The binder covers a largely helical surface of an anti-anti-sigma factor from Nocardioides, where exposed hydrophobic side chains lie among charged residues and adjoining loops. The binder is a 79-residue minibinder, and each variant is made from, and compared with, the current lead. All structures and outcomes here are predictions, and none rests on a measurement.

Target sequence: MLLVQSPDVPPVAHFSLSGDLDVFGALALRRSLNRAAHLTCTDLRVDLSGVEFVDASALGVMARTWHDLESEPGTTVSLVRTNRQVRELRAATGLGGRLPDVARSALPQHA

Starting binder sequence: SSLKEDIEEVLYDGLIITLLAKKKGVPVYPIYYVRKNPKYRKIIDKLLKELEGLDEDEIEKRFREFIASGEFDYDRFLQ

Computed backbone of the complex, before any changes:
């Protein structure tokens, strides 16, 4: 999995992923999004058009990441491009652009 | 938090999402689909079968038992 962050134009940070998106790629994306949000970028844009496969754990990481980031006032995280597999899984599981509360009741609280 | 704790969290999320997708008839693999590692496939498929039909509290309990048992090998997970 390859993660590329374009040069920032604050408040915008743009991230492109390609290849296979597994749990480690999703964790790397999470760290990059959190870093950008801590600095000056509150409009975080993620392009998944180059992603060929995604597993369910990667979607879970994204759901938790979107939820956590959007709980911060003024921060927006968006999927600017997806692929067919991501769209089908989002539709079937109720995961959308903001990735809903599927993981809330399932998440370890004190791990 | 540690890398271990992060991995446990994302494994749990992946299992839950997979159970939801299976309930709706949409194929997905919880972890390691892209590597197709037979050892991890067997371990995860067995766990998913044990979790089917359980409520949230039972799923969480079984997951904690799975982690405590040492069945989840972080080194094998990374390969």
């Amino acid at each position: 999995m390859l993660l590329v962050q374009s040069p920032d134009v604050p408040p915008v940070a743009h991230f492109s992923l390609s290849g296979d998106l597994d749990v480690f790629g999703a964790l790397a994306l999470r760290r990059s999004l959190n870093r950008a949000a801590h600095l000056t970028c509150t409009d975080l844009r993620v392009d998944l058009s180059g992603v060929e496969f995604v597993d369910a754990s990667a979607l879970g990481v994204m759901a938790r990441t979107w939820h956590d980031l959007e709980s911060e006032p003024g921060t927006t995280v968006s999927l600017v491009r997806t692929n067919r597999q991501v769209r089908e899984l989002r539709a079937a599981t109720g995961l959308g652009g903001r990735l809903p509360d599927v993981a809330r009741s399932a998440l370890p609280q004190h791990a | 938090s540690s890398l271990k704790e992060d991995i446990e969290e994302v494994l749990y999320d992946g299992l839950i999402i997979t159970l939801l997708a299976k309930k709706k008839g949409v194929p997905v693999y919880p972890i390691y689909y892209v590597r197709k590692n037979p050892k991890y496939r067997k371990i995860i498929d067995k766990l998913l079968k044990e979790l089917e039909g359980l409520d949230e509290d039972e799923i969480e309990k079984r997951f904690r038992e799975f982690i405590a048992s040492g069945e989840f090998d972080y080194d094998r997970f990374l390969q």

In the starting design, the binder's first helix lays V10 against target V23 and V61, and I17 against target A56 and L59, while E9 and D13 form salt bridges with target R64. The following loop makes backbone hydrogen bonds to target A56 and S57.

Y12->V is predicted to be very harmful. Binder Y12, in the first helix, rests on target A106, whereas the variant has no reliable placement. A short, branched valine probably cannot reach as far as the ring, and it also suits a helix less well.

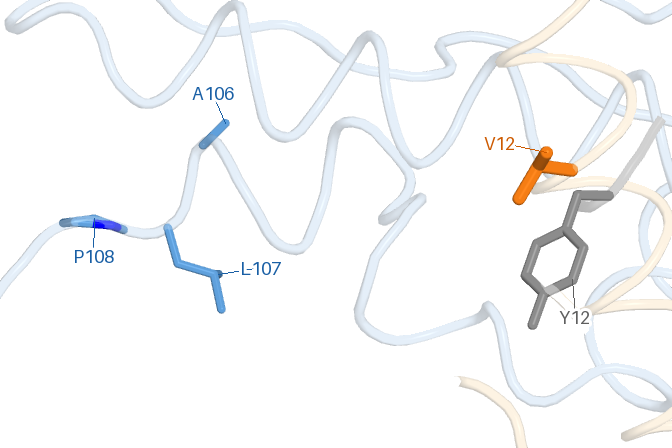
Y12->V beside target A106, L107 and P108, with the old side chain gray, the new one orange and target residues blue. Throughout, dashed lines are the polar contacts of just the one model drawn; some don't hold up in repeat predictions, and the text doesn't count them.

With I17->V, the binder is predicted to bind more weakly. This first-helix position keeps its contact with target A56 but loses L59, suggesting that isoleucine's extra carbon fills useful hydrophobic space. The binder shifts, bringing V10 onto target L27 and Y29 onto target Q85, evidently without making up the loss.

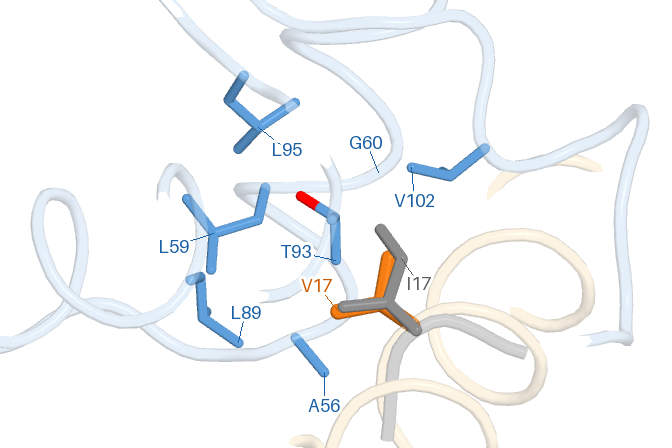
I17->V among target A56, L59, G60 and T93.

F77->V ranks far lower. Binder F77, in the last helix, only grazes target V23 and F24, yet the valine variant has no well-defined binding mode. Such light contact does not explain the result; the ring may support the binder's own fold.

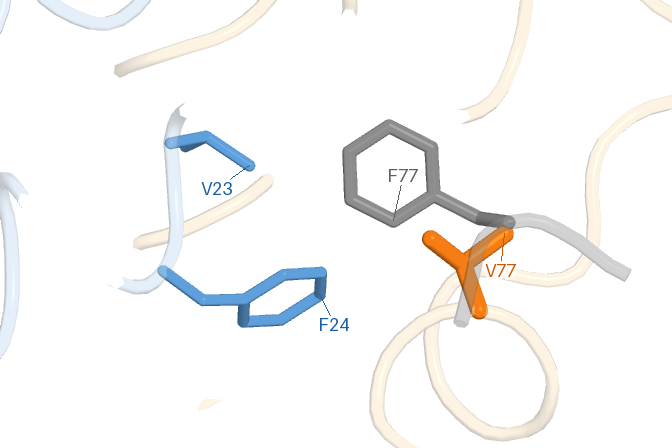
F77->V near target V23 and F24, with the variant overlaid on the earlier pose.

D13->L is expected to reduce affinity. Leucine cannot reproduce the salt bridge from binder D13 to target R64, and the modelled docking becomes uncertain. Charge pairing appears more useful here than added hydrophobic surface.

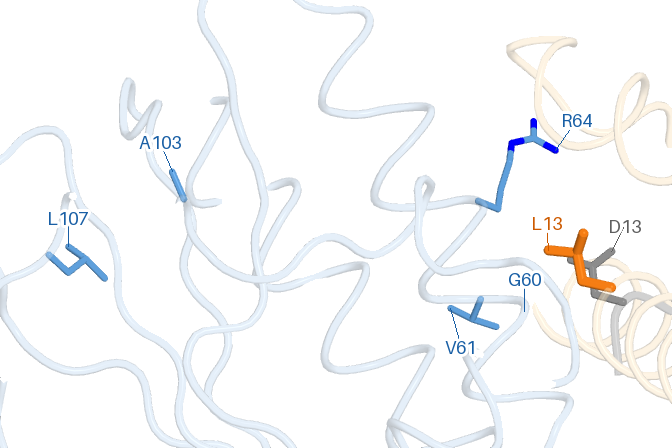
D13->L near target G60, V61 and R64.

The variant A21->N/Y29->Q is predicted to bind much more weakly. In the current lead, A21 brushes target T93 and the backbone of loop residue Y29 hydrogen-bonds to that of target A56. Glutamine could in principle keep this bond, so the contacts do not explain why no dependable complex emerges, and either substitution could be responsible.

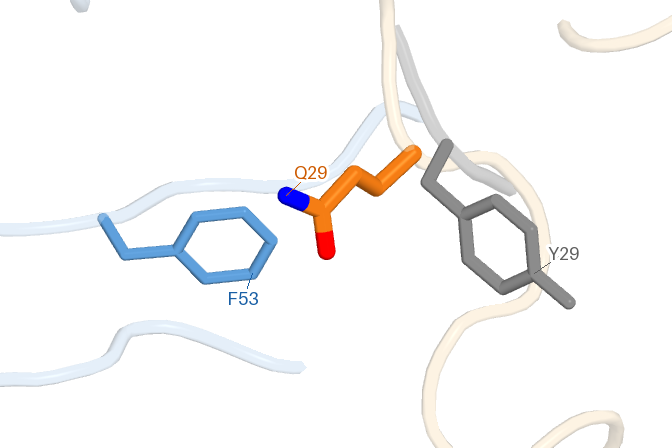
Y29->Q beside target F53.

I16->M ranks lower. Binder I16 lies against target A106 from the first helix, and with methionine the binder's position is unresolved. A flexible, unbranched chain may fit this spot less well than isoleucine.

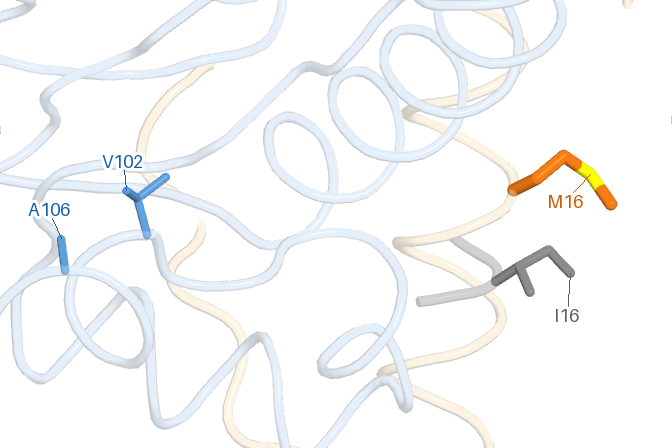
I16->M beside target V102 and A106.

Together, D13->F/V34->N are expected to reduce affinity sharply. They remove an acidic partner of target R64 and make the second helix's contact with target F53 polar, leaving no convincing fit. Both losses are plausible causes, but their shares are unknown.

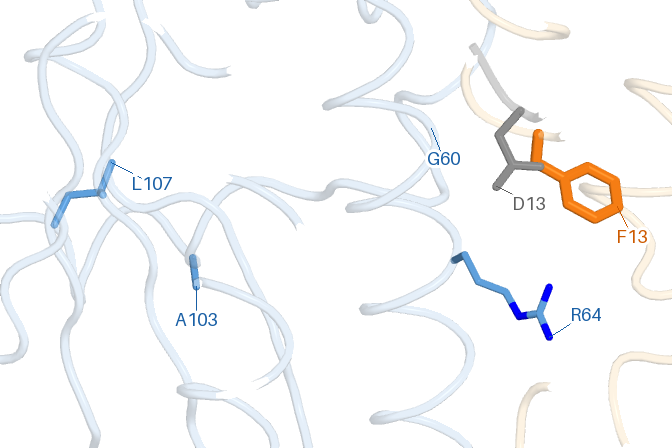
D13->F near target G60, R64, A103 and L107.

I16->T is predicted to be harmful. Threonine keeps the branching of the isoleucine that meets target A106, but is smaller and polar, and the variant cannot be placed with confidence. Taken with methionine, this suggests that both shape and hydrophobicity matter.

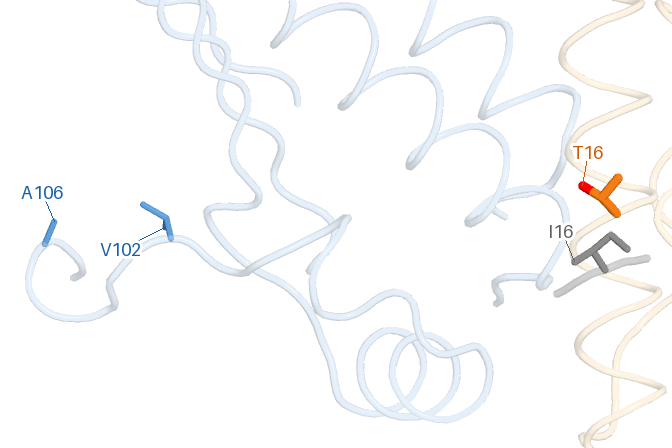
I16->T beside target V102 and A106.

Y29->R/V34->A is predicted to bind more weakly. Arginine adds charge where the binder's backbone bonds to target A56, and alanine shortens the side chain resting on target F53. The resulting arrangement is too uncertain to separate these effects.

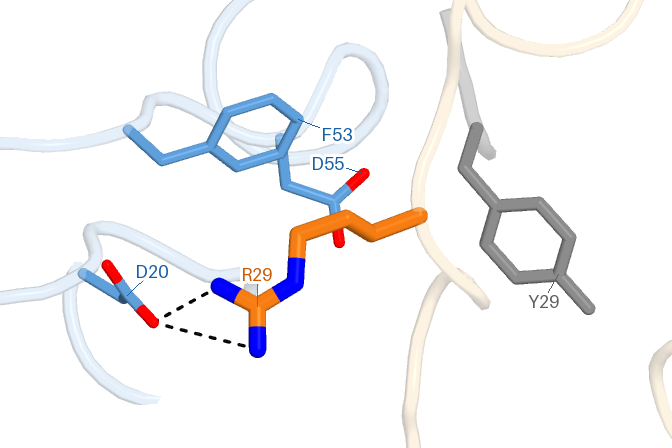
Y29->R near target D20, F53 and D55.

D6->L/V34->H ranks much lower. Binder D6, in the first helix, has no persistent target contact, while V34 meets target F53; the variant has no settled orientation. A bulkier, more polar histidine may suit that contact poorly, although position 34 has not been changed alone.

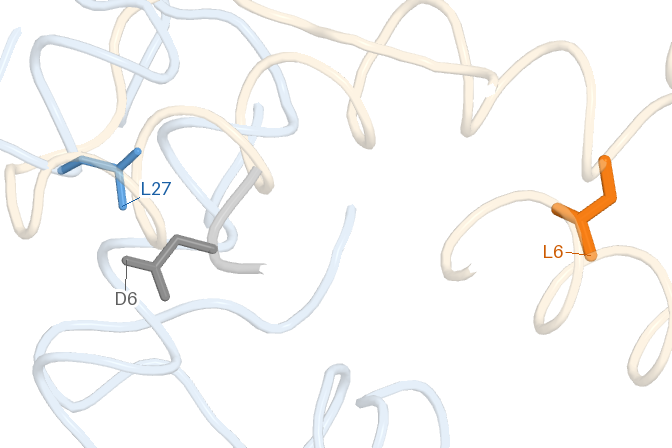
D6->L near target L27, with the variant superposed on the earlier pose.

The pair Y12->F/L78->K is predicted to be strongly harmful. It removes the hydroxyl from the ring against target A106 and puts a charge where the last helix touches target F24. No reliable complex results, perhaps because lysine replaces hydrophobic packing poorly, though the hydroxyl may also matter.

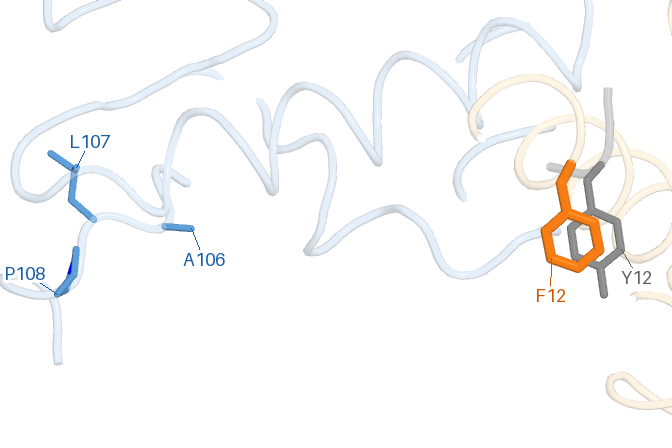
Y12->F beside target A106, L107 and P108.

Y32->S is predicted to bind much more tightly, and this variant becomes the current lead. Binder Y32, in the second helix, hydrogen-bonds to target D55 only through its backbone. Serine keeps that bond, adds one from its side chain and nestles against the aspartate, probably because its hydroxyl lies close to the main chain. The binder also shifts, bringing V28 against target D55 and Y33 against target F24.

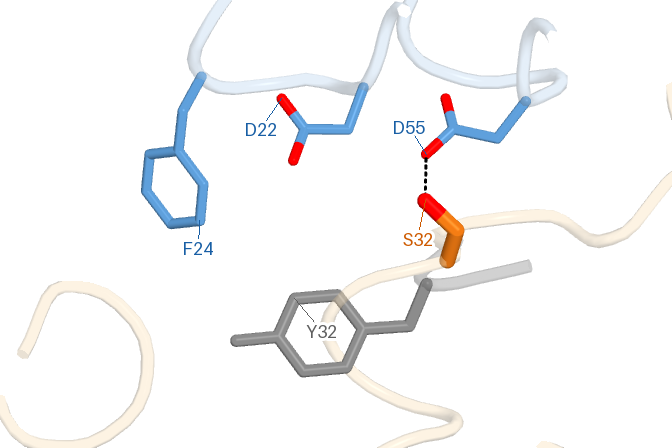
Y32->S among target D22, F24 and D55.

K24->T/L78->A is expected to reduce affinity greatly. In the current lead, first-helix K24 lies against target A92 and L78 against target F24. Shortening both side chains leaves the docking uncertain, plausibly through lost packing at either site or both.

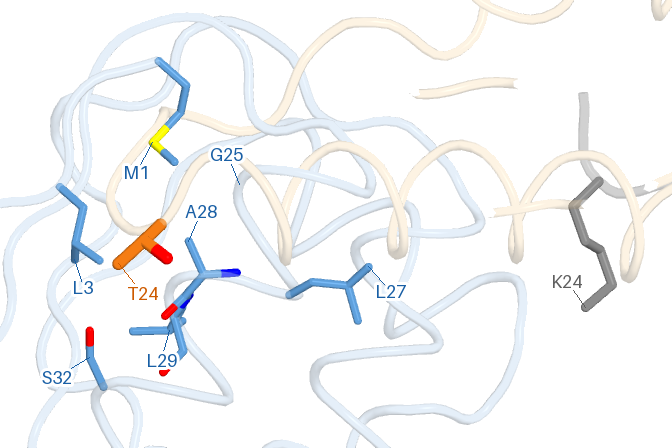
K24->T, overlaid on the earlier pose, with target residues including L27, A28 and L29.

L20->K/D55->N ranks higher, and both substitutions are carried forward. Binder K20, in the first helix, contacts target T93 as leucine did, while the binder's own loop residue 55 has no lasting target contact in either form. The contacts do not explain the gain. Lysine may offer packing with a better-solvated tip, or the more positive net charge may help.

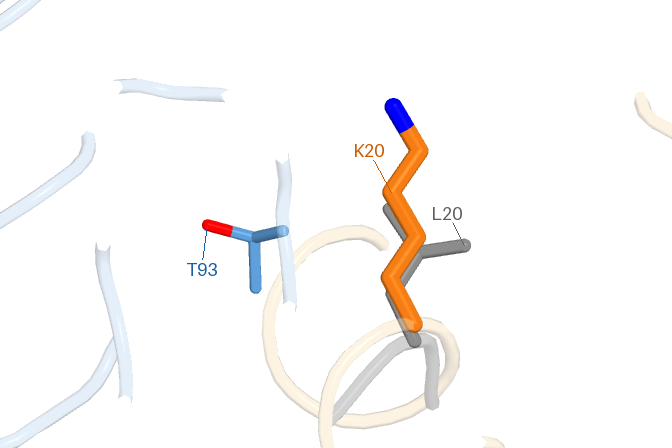
L20->K beside target T93.

V28->T is predicted to be very harmful. Binder V28 sits in the loop against target D55, A56 and L89, and the threonine variant lacks a credible binding mode. Because the two side chains are similar in size, the likely cost is a hydroxyl placed where a methyl group fits.

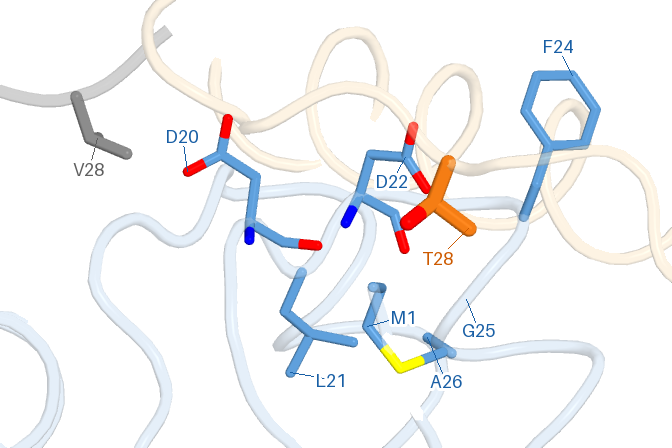
V28->T, superposed on the earlier pose, with target residues including D20, D22 and F24.

Made in the current lead, I17->V again ranks lower. Valine retains target A56 and now touches target T93, but once more loses target L59. The same loss in both backgrounds supports the inference that reaching this leucine matters.

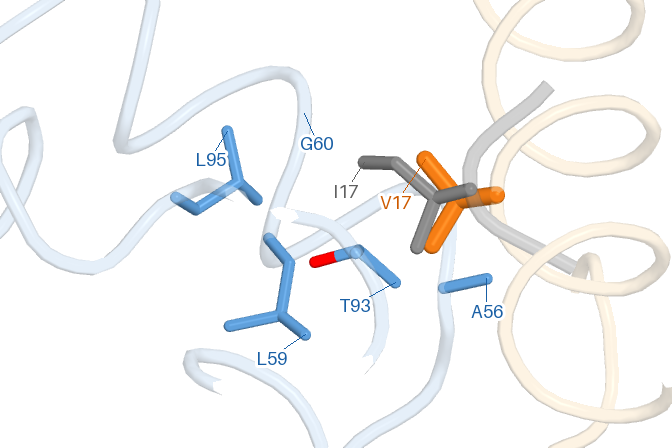
I17->V among target A56, L59, G60, T93 and L95.

With P27->A/Y33->F, the binder is predicted to bind far more weakly. Loop residue P27 only skims target Q85 and L89, and Y33 leans on target F24; the variant's placement is unreliable. Losing proline may loosen the loop, or the tyrosine hydroxyl may have a role that these contacts do not reveal.

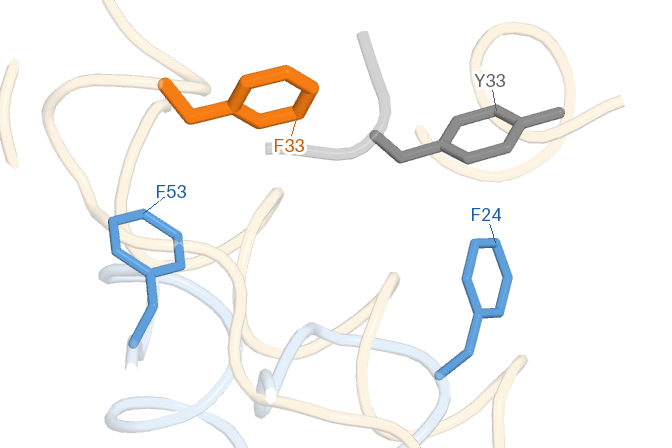
Y33->F near target F24 and F53, with the variant overlaid on the earlier pose.

K20->L/V28->N ranks far lower. The binder adopts a different pose, in which position 20 loses target T93, position 28 loses target D55, A56 and L89, and neither finds a steady partner. Harm from a polar residue at 28 would agree with the threonine result, although the reversion at 20 may contribute.

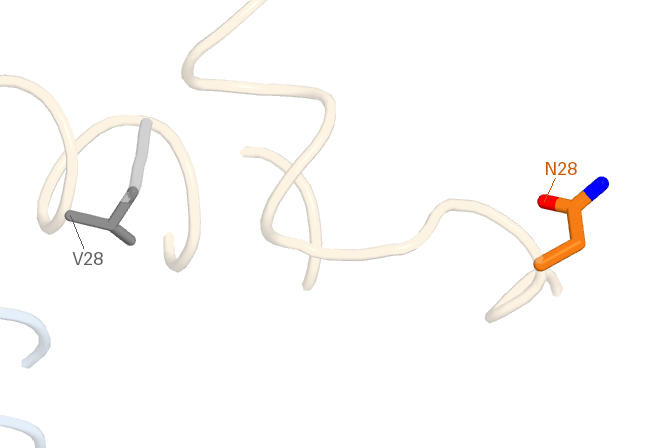
V28->N, with the old binder laid onto the new pose and no target residue near enough to draw.

V10->A is expected to enhance affinity and is retained. Valine in the first helix presses on target V23, S57 and V61, which alanine hardly reaches. However, binder D6 gains packing against target L27, I7 against target F24 and D13 against target R64. The smaller side chain may let the helix settle more closely along the surface.

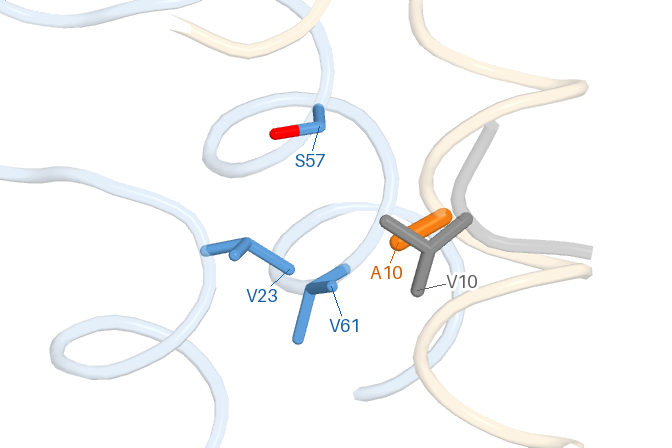
V10->A among target V23, S57 and V61.

The best design overall carries V10->A/L20->K/Y32->S/D55->N. It ranks far higher than the starting design, and its interface is predicted with confidence.

Final binder sequence: SSLKEDIEEALYDGLIITLKAKKKGVPVYPISYVRKNPKYRKIIDKLLKELEGLNEDEIEKRFREFIASGEFDYDRFLQ

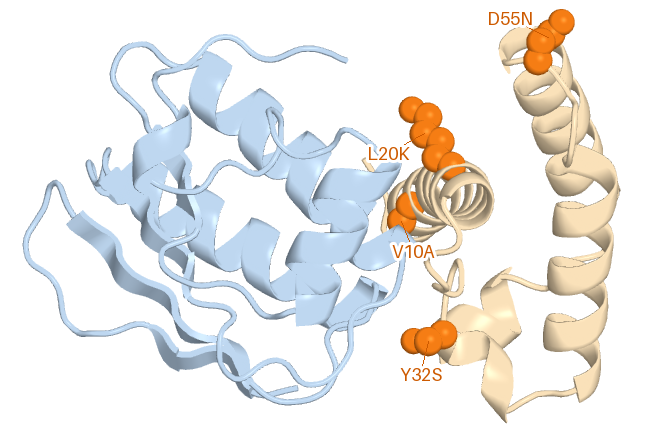
The final complex, with the target pale blue, the binder pale orange and side chains that differ from the start as orange spheres.

Against this target, the predictions favor a helix and loop fitted closely around target D55, A56 and S57. The binder's Y29 and P30 supply backbone hydrogen bonds, position 28 calls for a nonpolar side chain such as valine, and position 32 for a small hydrogen-bond donor such as serine facing target D55. Along the first helix, they favor alanine over valine at 10, acidic E9 and D13 opposite target R64, and an isoleucine at 17 long enough to reach target L59. Binder K20, K24 and V26 cover the area around target A92 and T93, while I7, Y33 and F77 gather at target F24.

The predictions argue against a polar residue at binder position 28, a hydrophobic replacement for D13, or valine at 12, 17 or 77, and against methionine or threonine at 16. They also lean toward keeping binder P27, Y29, V34 and L78, though that evidence comes only from paired substitutions.